# Mutating a nanobody against a YCII-related protein

A tryptophan, with its broad indole ring, sat on a helix of the target, a bacterial YCII-related domain-containing protein. The binder was a nanobody, numbered here sequentially along its chain. All structures and binding outcomes below were computed, with no experimental measurements behind them.

Target sequence: MNLWQYLNFVNKAEEMEMGKQLVLVGLVEPKKDKVEAFNEWYLGNHVEDTFNCPAITSVRCFKAQKGFLGDAPSGYMTIYEFEVEDAEVAEKLLGEYQSDPDSWEKREPNNGSMEIVGAGWYLEEIAFS

Starting nanobody: QVQLVESGGGLVQAGGSLRLSCAASGITSLINRIGWYRQAPGKERELVAGIIIKFGPTYYADSVKGRFTISRDNAKNTVYLQMNSLKPEDTAVYYCAAMLWLEGSPDYWGQGTQVTVSS

This is the structural model for those sequences.
Amino acid sequence: MNLWQYLNFVNKAEEMEMGKQLVLVGLVEPKKDKVEAFNEWYLGNHVEDTFNCPAITSVRCFKAQKGFLGDAPSGYMTIYEFEVEDAEVAEKLLGEYQSDPDSWEKREPNNGSMEIVGAGWYLEEIAFS
Amino acid sequence: QVQLVESGGGLVQAGGSLRLSCAASGITSLINRIGWYRQAPGKERELVAGIIIKFGPTYYADSVKGRFTISRDNAKNTVYLQMNSLKPEDTAVYYCAAMLWLEGSPDYWGQGTQVTVSS
């Protein structure tokens, strides 16, 4: 193995060892006639409170602007980046954070303002930049 | 998104027992936790017991510890509250409530079931 073959092997091995980004994608929208309550609770407090979960490294909440092929699936899409790659581990960590016994009465009530349209765990498959 | 139906309430003498059931339907995989709340006439609704569905930890109010037991049957999507050594002070309407994942408080409530404990 010559020097160039060795360097290519090392670089490929390092790329294979790099972690992949796990995300939770939440598709949500305000319930009918509760838009103001949703804005105050979800956008004002809840997304940030969820970001305080130690396993979450980034959160971005997007508002639908328009459909492309059909309607946008929900009014909002929130993307949570996790520092772990295993969705079962991440779900356990999130569930433990949100299920703290003291949190049963600690958090600001959402007053039934949110409808969950869908949610799912996605692991980065490929990326470009 | 979910629906909850309570059953099992009724009239019982002090020292007796009742078992309440909370049957969940709809998109039950969204449920993070289920709690039992009670409300006596003229009083605020209070959390009595709770269970985190996926992971199993339970919570009890001090007033019911050692007397009440919350449990689940995942195959039936049902949560139970076993109430033993009942006292007149336990008289209330009992509600089950569900908190979904990504929520900060219970958003789905059953209609309630009356529990009356006579002396």

Each variant was built on the best design so far, called the reference, and compared with it. The first reference was the starting nanobody, which could not be placed reliably on the target.

## G35K

With G35K, predicted binding suffered. The mutation put a long, charged side chain in place of a CDR1 glycine. Neither version had a trustworthy pose, so contacts could not explain the decline, and Gly35 stayed.

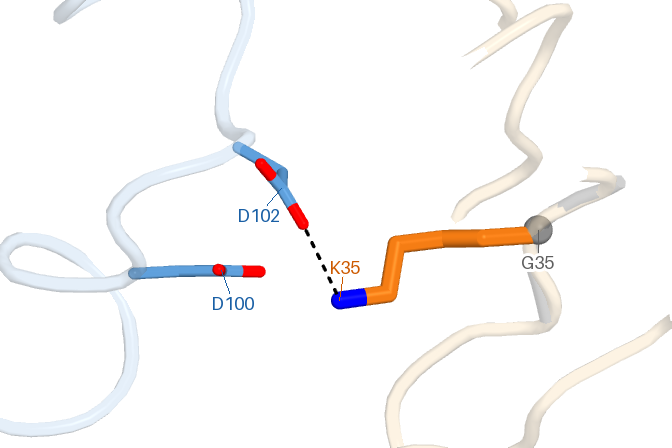
G35K near target Asp100 and Asp102, with the old binder laid onto the new pose, the old side chain gray, the new one orange and target residues blue. Only one of the repeated predictions is pictured each time, with dashes for its possible hydrogen bonds; the discussion ignores those that don't recur across predictions.

## L30I/L102E

When the binder took on L30I/L102E, the result was a predicted loss of binding. One mutation moved a branch point in CDR1, while the other gave CDR3 an acid. The pose remained uncertain, neither could be blamed alone, and both were dropped.

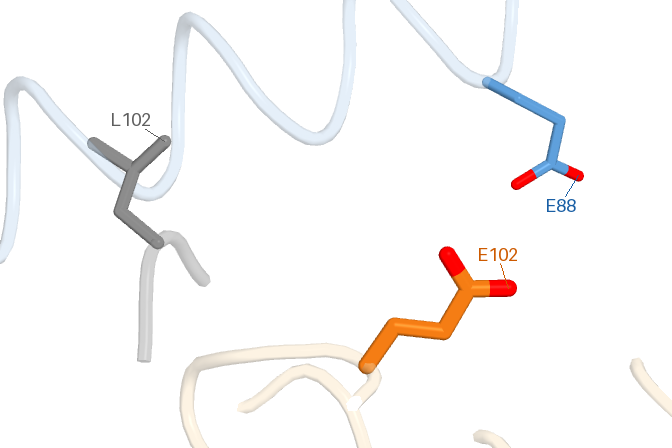
L102E near target Glu88, with the old binder laid onto the new pose.

## R33W/E103T

R33W/E103T pushed predicted binding upward. A credible pose emerged, with Trp33 in CDR1 resting against Ser99 and Trp104, both helical residues of the target. In CDR3, Thr103 formed a backbone hydrogen bond to target His46.

An aromatic ring plausibly suited the target's indole, and removing two charges may have made the surface easier to bury. The mutations arrived together, so they shared the credit and both entered the reference.

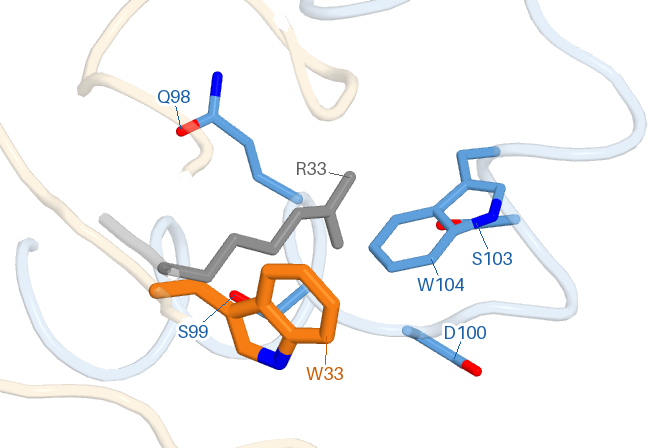
R33W beside target Gln98, Ser99 and Trp104.

## N32Y

The N32Y variant lost a great deal of predicted affinity. Asn32 in CDR1 had hydrogen-bonded to target Ser99, but with tyrosine the binder no longer docked convincingly. The ring was probably too bulky for a place that a small amide had fitted, and Asn32 was retained.

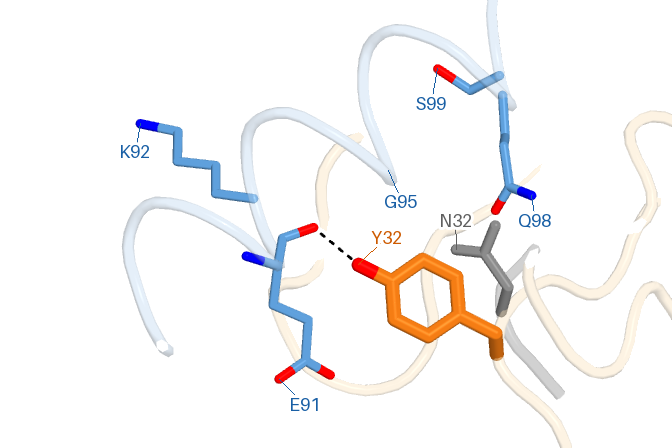
N32Y near target Gly95, Gln98 and Ser99.

## W33F

For predicted binding, W33F was essentially inconsequential. Phenylalanine lay against target Ser99 and Trp104 just as tryptophan had, while the binder's Ile52 and Thr103 picked up contacts with target Gly95 and Met114, respectively. An aromatic face, even a smaller one, seemed sufficient here. With no clear gain, the reference kept Trp33.

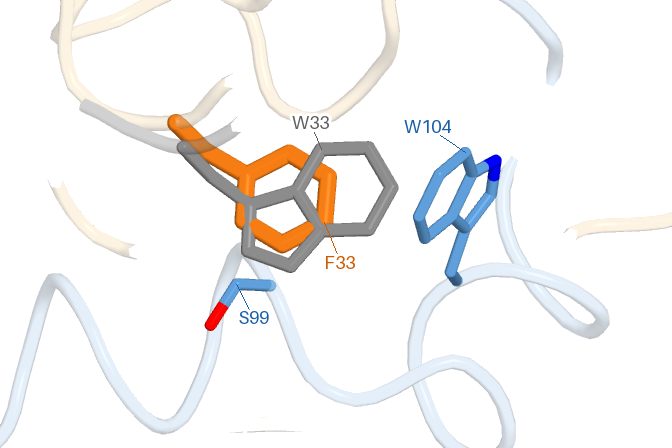
W33F beside target Ser99 and Trp104.

## L100V/L102V

Introducing L100V/L102V brought a steep decline in predicted binding. Both CDR3 leucines had reached Ile116 on a target strand, Leu100 only glancingly, and the backbone of Leu102 had bonded to target His46. With the valines, the pose became unreliable.

Valine is shorter and branches next to the backbone, so it may have fallen short of the target or reshaped the loop. The two effects could not be separated, and both leucines stayed.

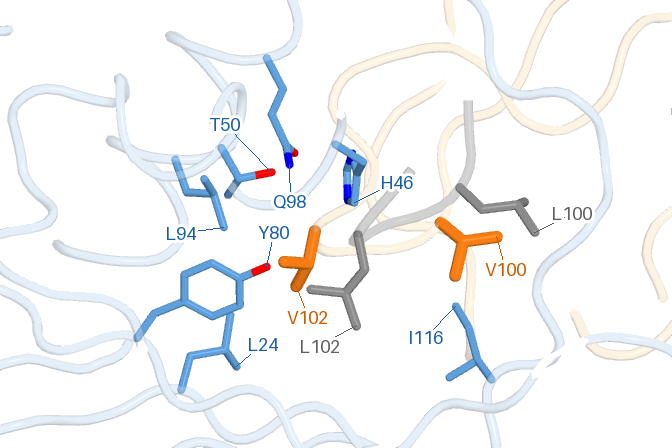
L100V/L102V near target His46, Gln98 and Ile116.

## D107E

With D107E, predicted binding improved. Asp107 in CDR3 had touched and hydrogen-bonded to Asn110 in a target loop. Glutamate preserved those interactions, met target Gly112 and formed a salt bridge with target Lys31. The extra methylene apparently carried the same charge within reach of the lysine, and Glu107 joined the reference.

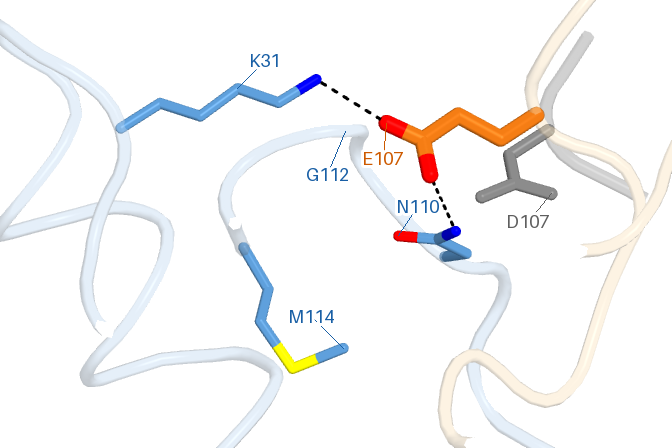
D107E among target Lys31, Asn110 and Gly112.

## L102Y

Giving the binder L102Y resulted in weaker predicted binding. In this reference, the backbone of Leu102 bonded to target His46 and Gln98. Tyrosine kept the His46 bond and touched target Ile116, but gave up the bond to Gln98.

Although the binder's Ile52 gained contact with target Gly95, its Gln1, Asn32 and Ser105 all lost hydrogen bonds. The larger ring may have shifted the whole binder slightly, and it was not kept.

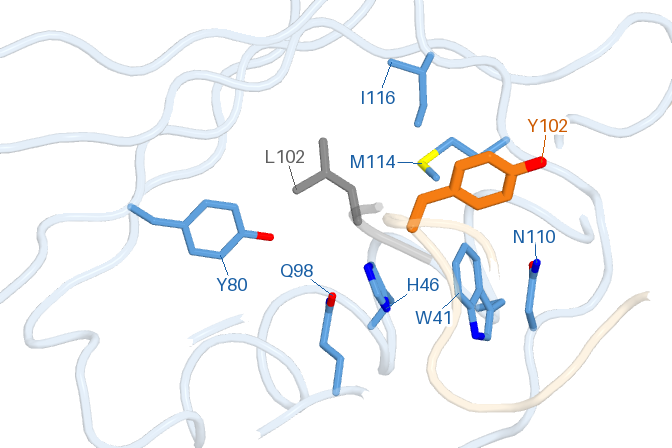
L102Y near target His46, Gln98 and Ile116.

## P106E

P106E pushed predicted binding downward. Glutamate lay against target Trp104, as this CDR3 proline had, but nearby Leu102 traded its backbone bond to target Gln98 for contact with Ile116. Proline restricts the backbone and may have held the loop in a useful shape. Pro106 remained.

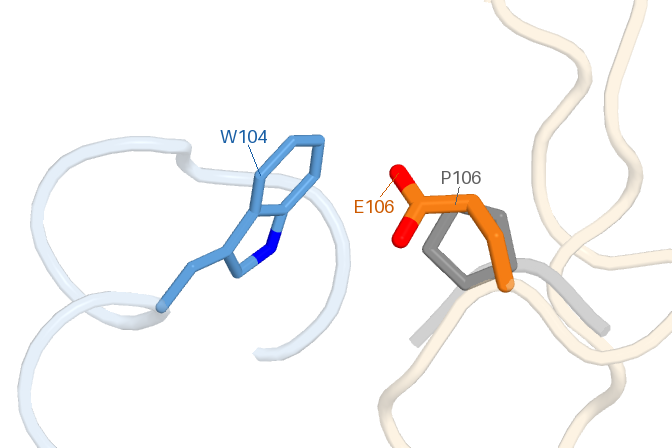
P106E beside target Trp104.

## L102S

The L102S variant lost predicted affinity. Like tyrosine, serine held the backbone bond to target His46 and lost the one to Gln98. The binder's Ile52 and Thr103 gained contacts, but Gln1 and Leu30 let go of target Ile116, and Asn32 lost its bond to target Ser99.

Since larger and smaller side chains both fared worse, leucine's size and shape probably helped position the backbone. Leu102 stayed.

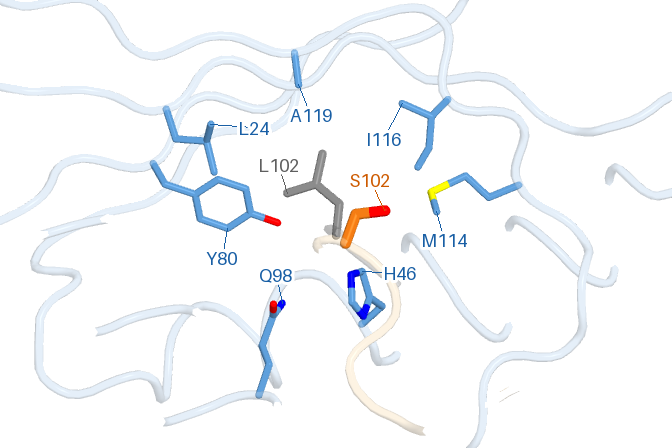
L102S near target His46, Gln98 and Ile116.

## M99Q

For predicted binding, M99Q was highly beneficial. Met99 in CDR3 had nestled against target Gln98 and Trp104. Glutamine, similar in length, kept both contacts and added a hydrogen bond to the backbone of Gln98, which likely contributed to the gain.

The surroundings adjusted too. The binder's Asn32 switched from target Ser99 to the backbone of Gly95, and its Ser105 settled against target Trp104. Binder Gly104 lost a backbone bond to target Arg107, and binder Glu107 drew away from target Asn110. Gln99 was carried forward.

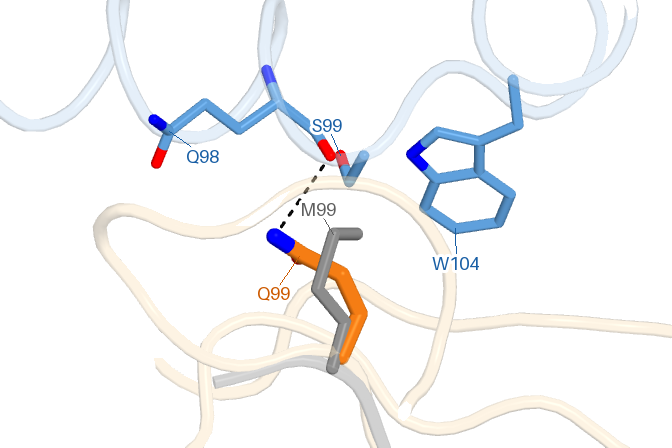
M99Q beside target Gln98, Ser99 and Trp104.

## E107Y

Introducing E107Y gave a decline in predicted binding. Glutamate had touched target Gly112 and paired with Lys31. Tyrosine spread across target Asn110, Asn111 and Gly112 but could not form the salt bridge, and the binder's Asn32 and Lys54 lost some packing. Broader contact seemed a poor exchange for a well-placed charge, so Glu107 stayed.

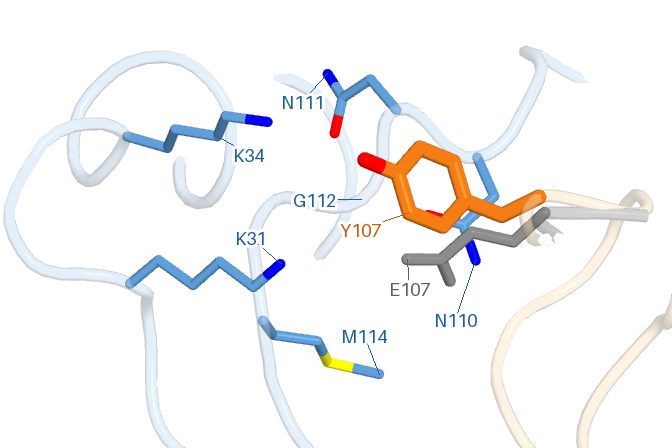
E107Y near target Lys31, Asn110, Asn111 and Gly112.

## I52R

With I52R, predicted binding suffered badly. Ile52 in CDR2 had leaned on target Glu96 and Ser99. Arginine touched only Glu96, without forming a salt bridge. The binder's Asn32 also lost its packing against target Gly95, and Glu107 its pairing with target Lys31. A compact hydrophobic side chain apparently fitted this helix better than a long, charged one, and Ile52 was retained.

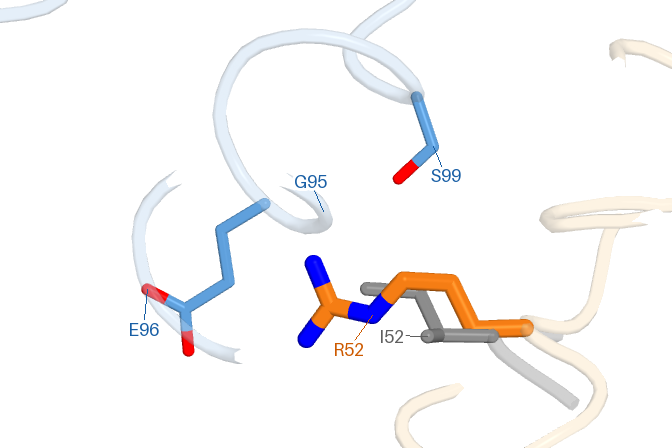
I52R near target Gly95, Glu96 and Ser99.

## I52R/S105D

When the binder took on I52R/S105D, the result was a large predicted loss of binding. Besides the contacts of Ile52, the reference had Ser105 in CDR3 touching target Trp104 and bonding to the backbone of target Asn110. The variant had no dependable pose. I52R had been very damaging alone, so the aspartate's share was unclear, and neither was kept.

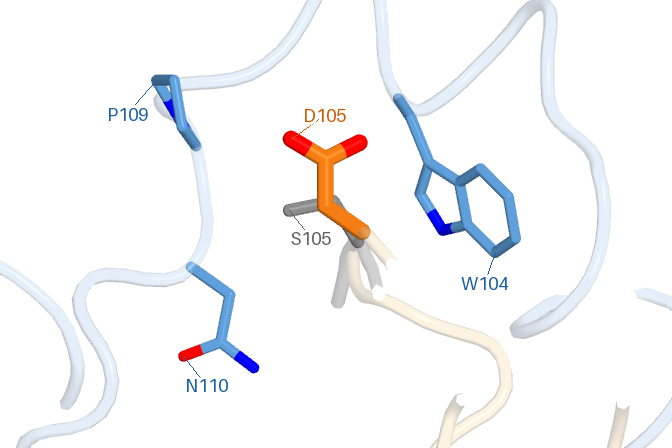
S105D near target Trp104, Pro109 and Asn110, with the variant laid onto the earlier design's pose.

## P57D/S105D

P57D/S105D pushed predicted binding downward. Pro57 in CDR2 had only grazed target Glu96. Aspartate there formed a salt bridge with target Lys92, but also put negative charge close to Glu96. Asp105 preserved the serine's contacts and added a backbone bond to target Asn110, while the binder's Phe55 reached target Glu88.

Charge repulsion, the loss of proline's rigidity or the cost of burying an acid could have outweighed those additions. Neither mutation was tested alone, and both were dropped.

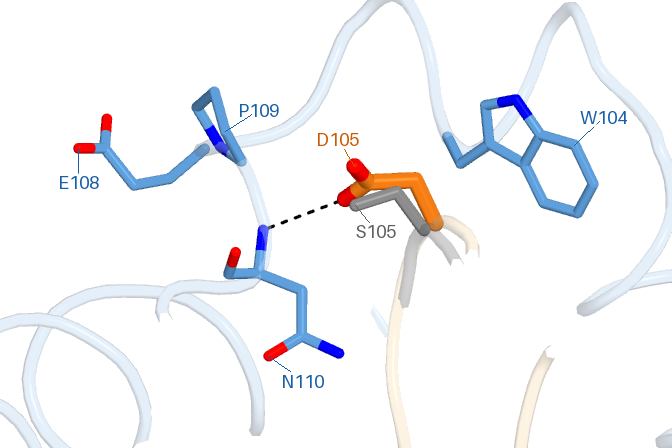
S105D beside target Trp104, Pro109 and Asn110.

## The resulting design

The best design carried R33W/M99Q/E103T/D107E. Its predicted binding was far better than that of the starting nanobody, and its interface was modelled with confidence.

Final nanobody: QVQLVESGGGLVQAGGSLRLSCAASGITSLINWIGWYRQAPGKERELVAGIIIKFGPTYYADSVKGRFTISRDNAKNTVYLQMNSLKPEDTAVYYCAAQLWLTGSPEYWGQGTQVTVSS

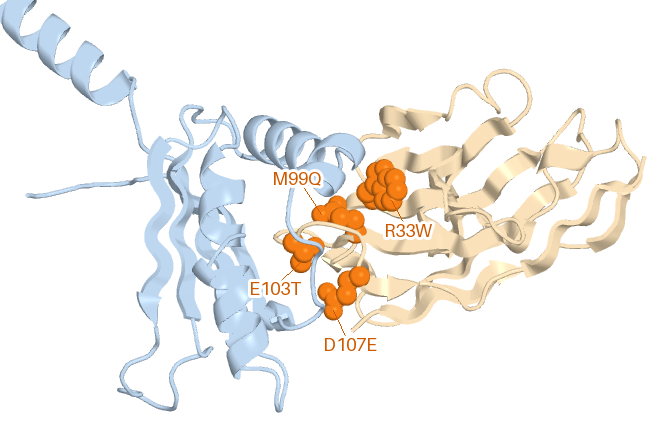
The final complex, with the target pale blue, the binder pale orange and side chains that differ from the start shown as orange spheres.

## What the predictions favored against this target

Target Trp104 was the hub, surrounded by the binder's Trp33, Gln99, Gly104, Ser105 and Pro106. The predictions favored an aromatic ring at binder position 33, an amide able to reach the target backbone at 99, and proline at 106. They also favored leucine at 102, whose backbone bonded to target His46 and Gln98, and an acid at 107 long enough to meet target Lys31.

Along the target helix from Glu88 to Ser99, they preferred the binder's small, polar Asn32 and hydrophobic Ile52. Binder Lys54 paired with target Glu88 and Glu91, Phe55 and Trp101 lay along the same helix, and Leu30 and Leu100 covered target Ile116, though none of these was mutated alone.

The changes to avoid were a bulky ring at binder position 32, arginine at 52, resizing Leu102, shortening both CDR3 leucines and giving up the charge at 107. New contacts did not ensure better predicted binding, especially when existing hydrogen bonds or salt bridges were lost.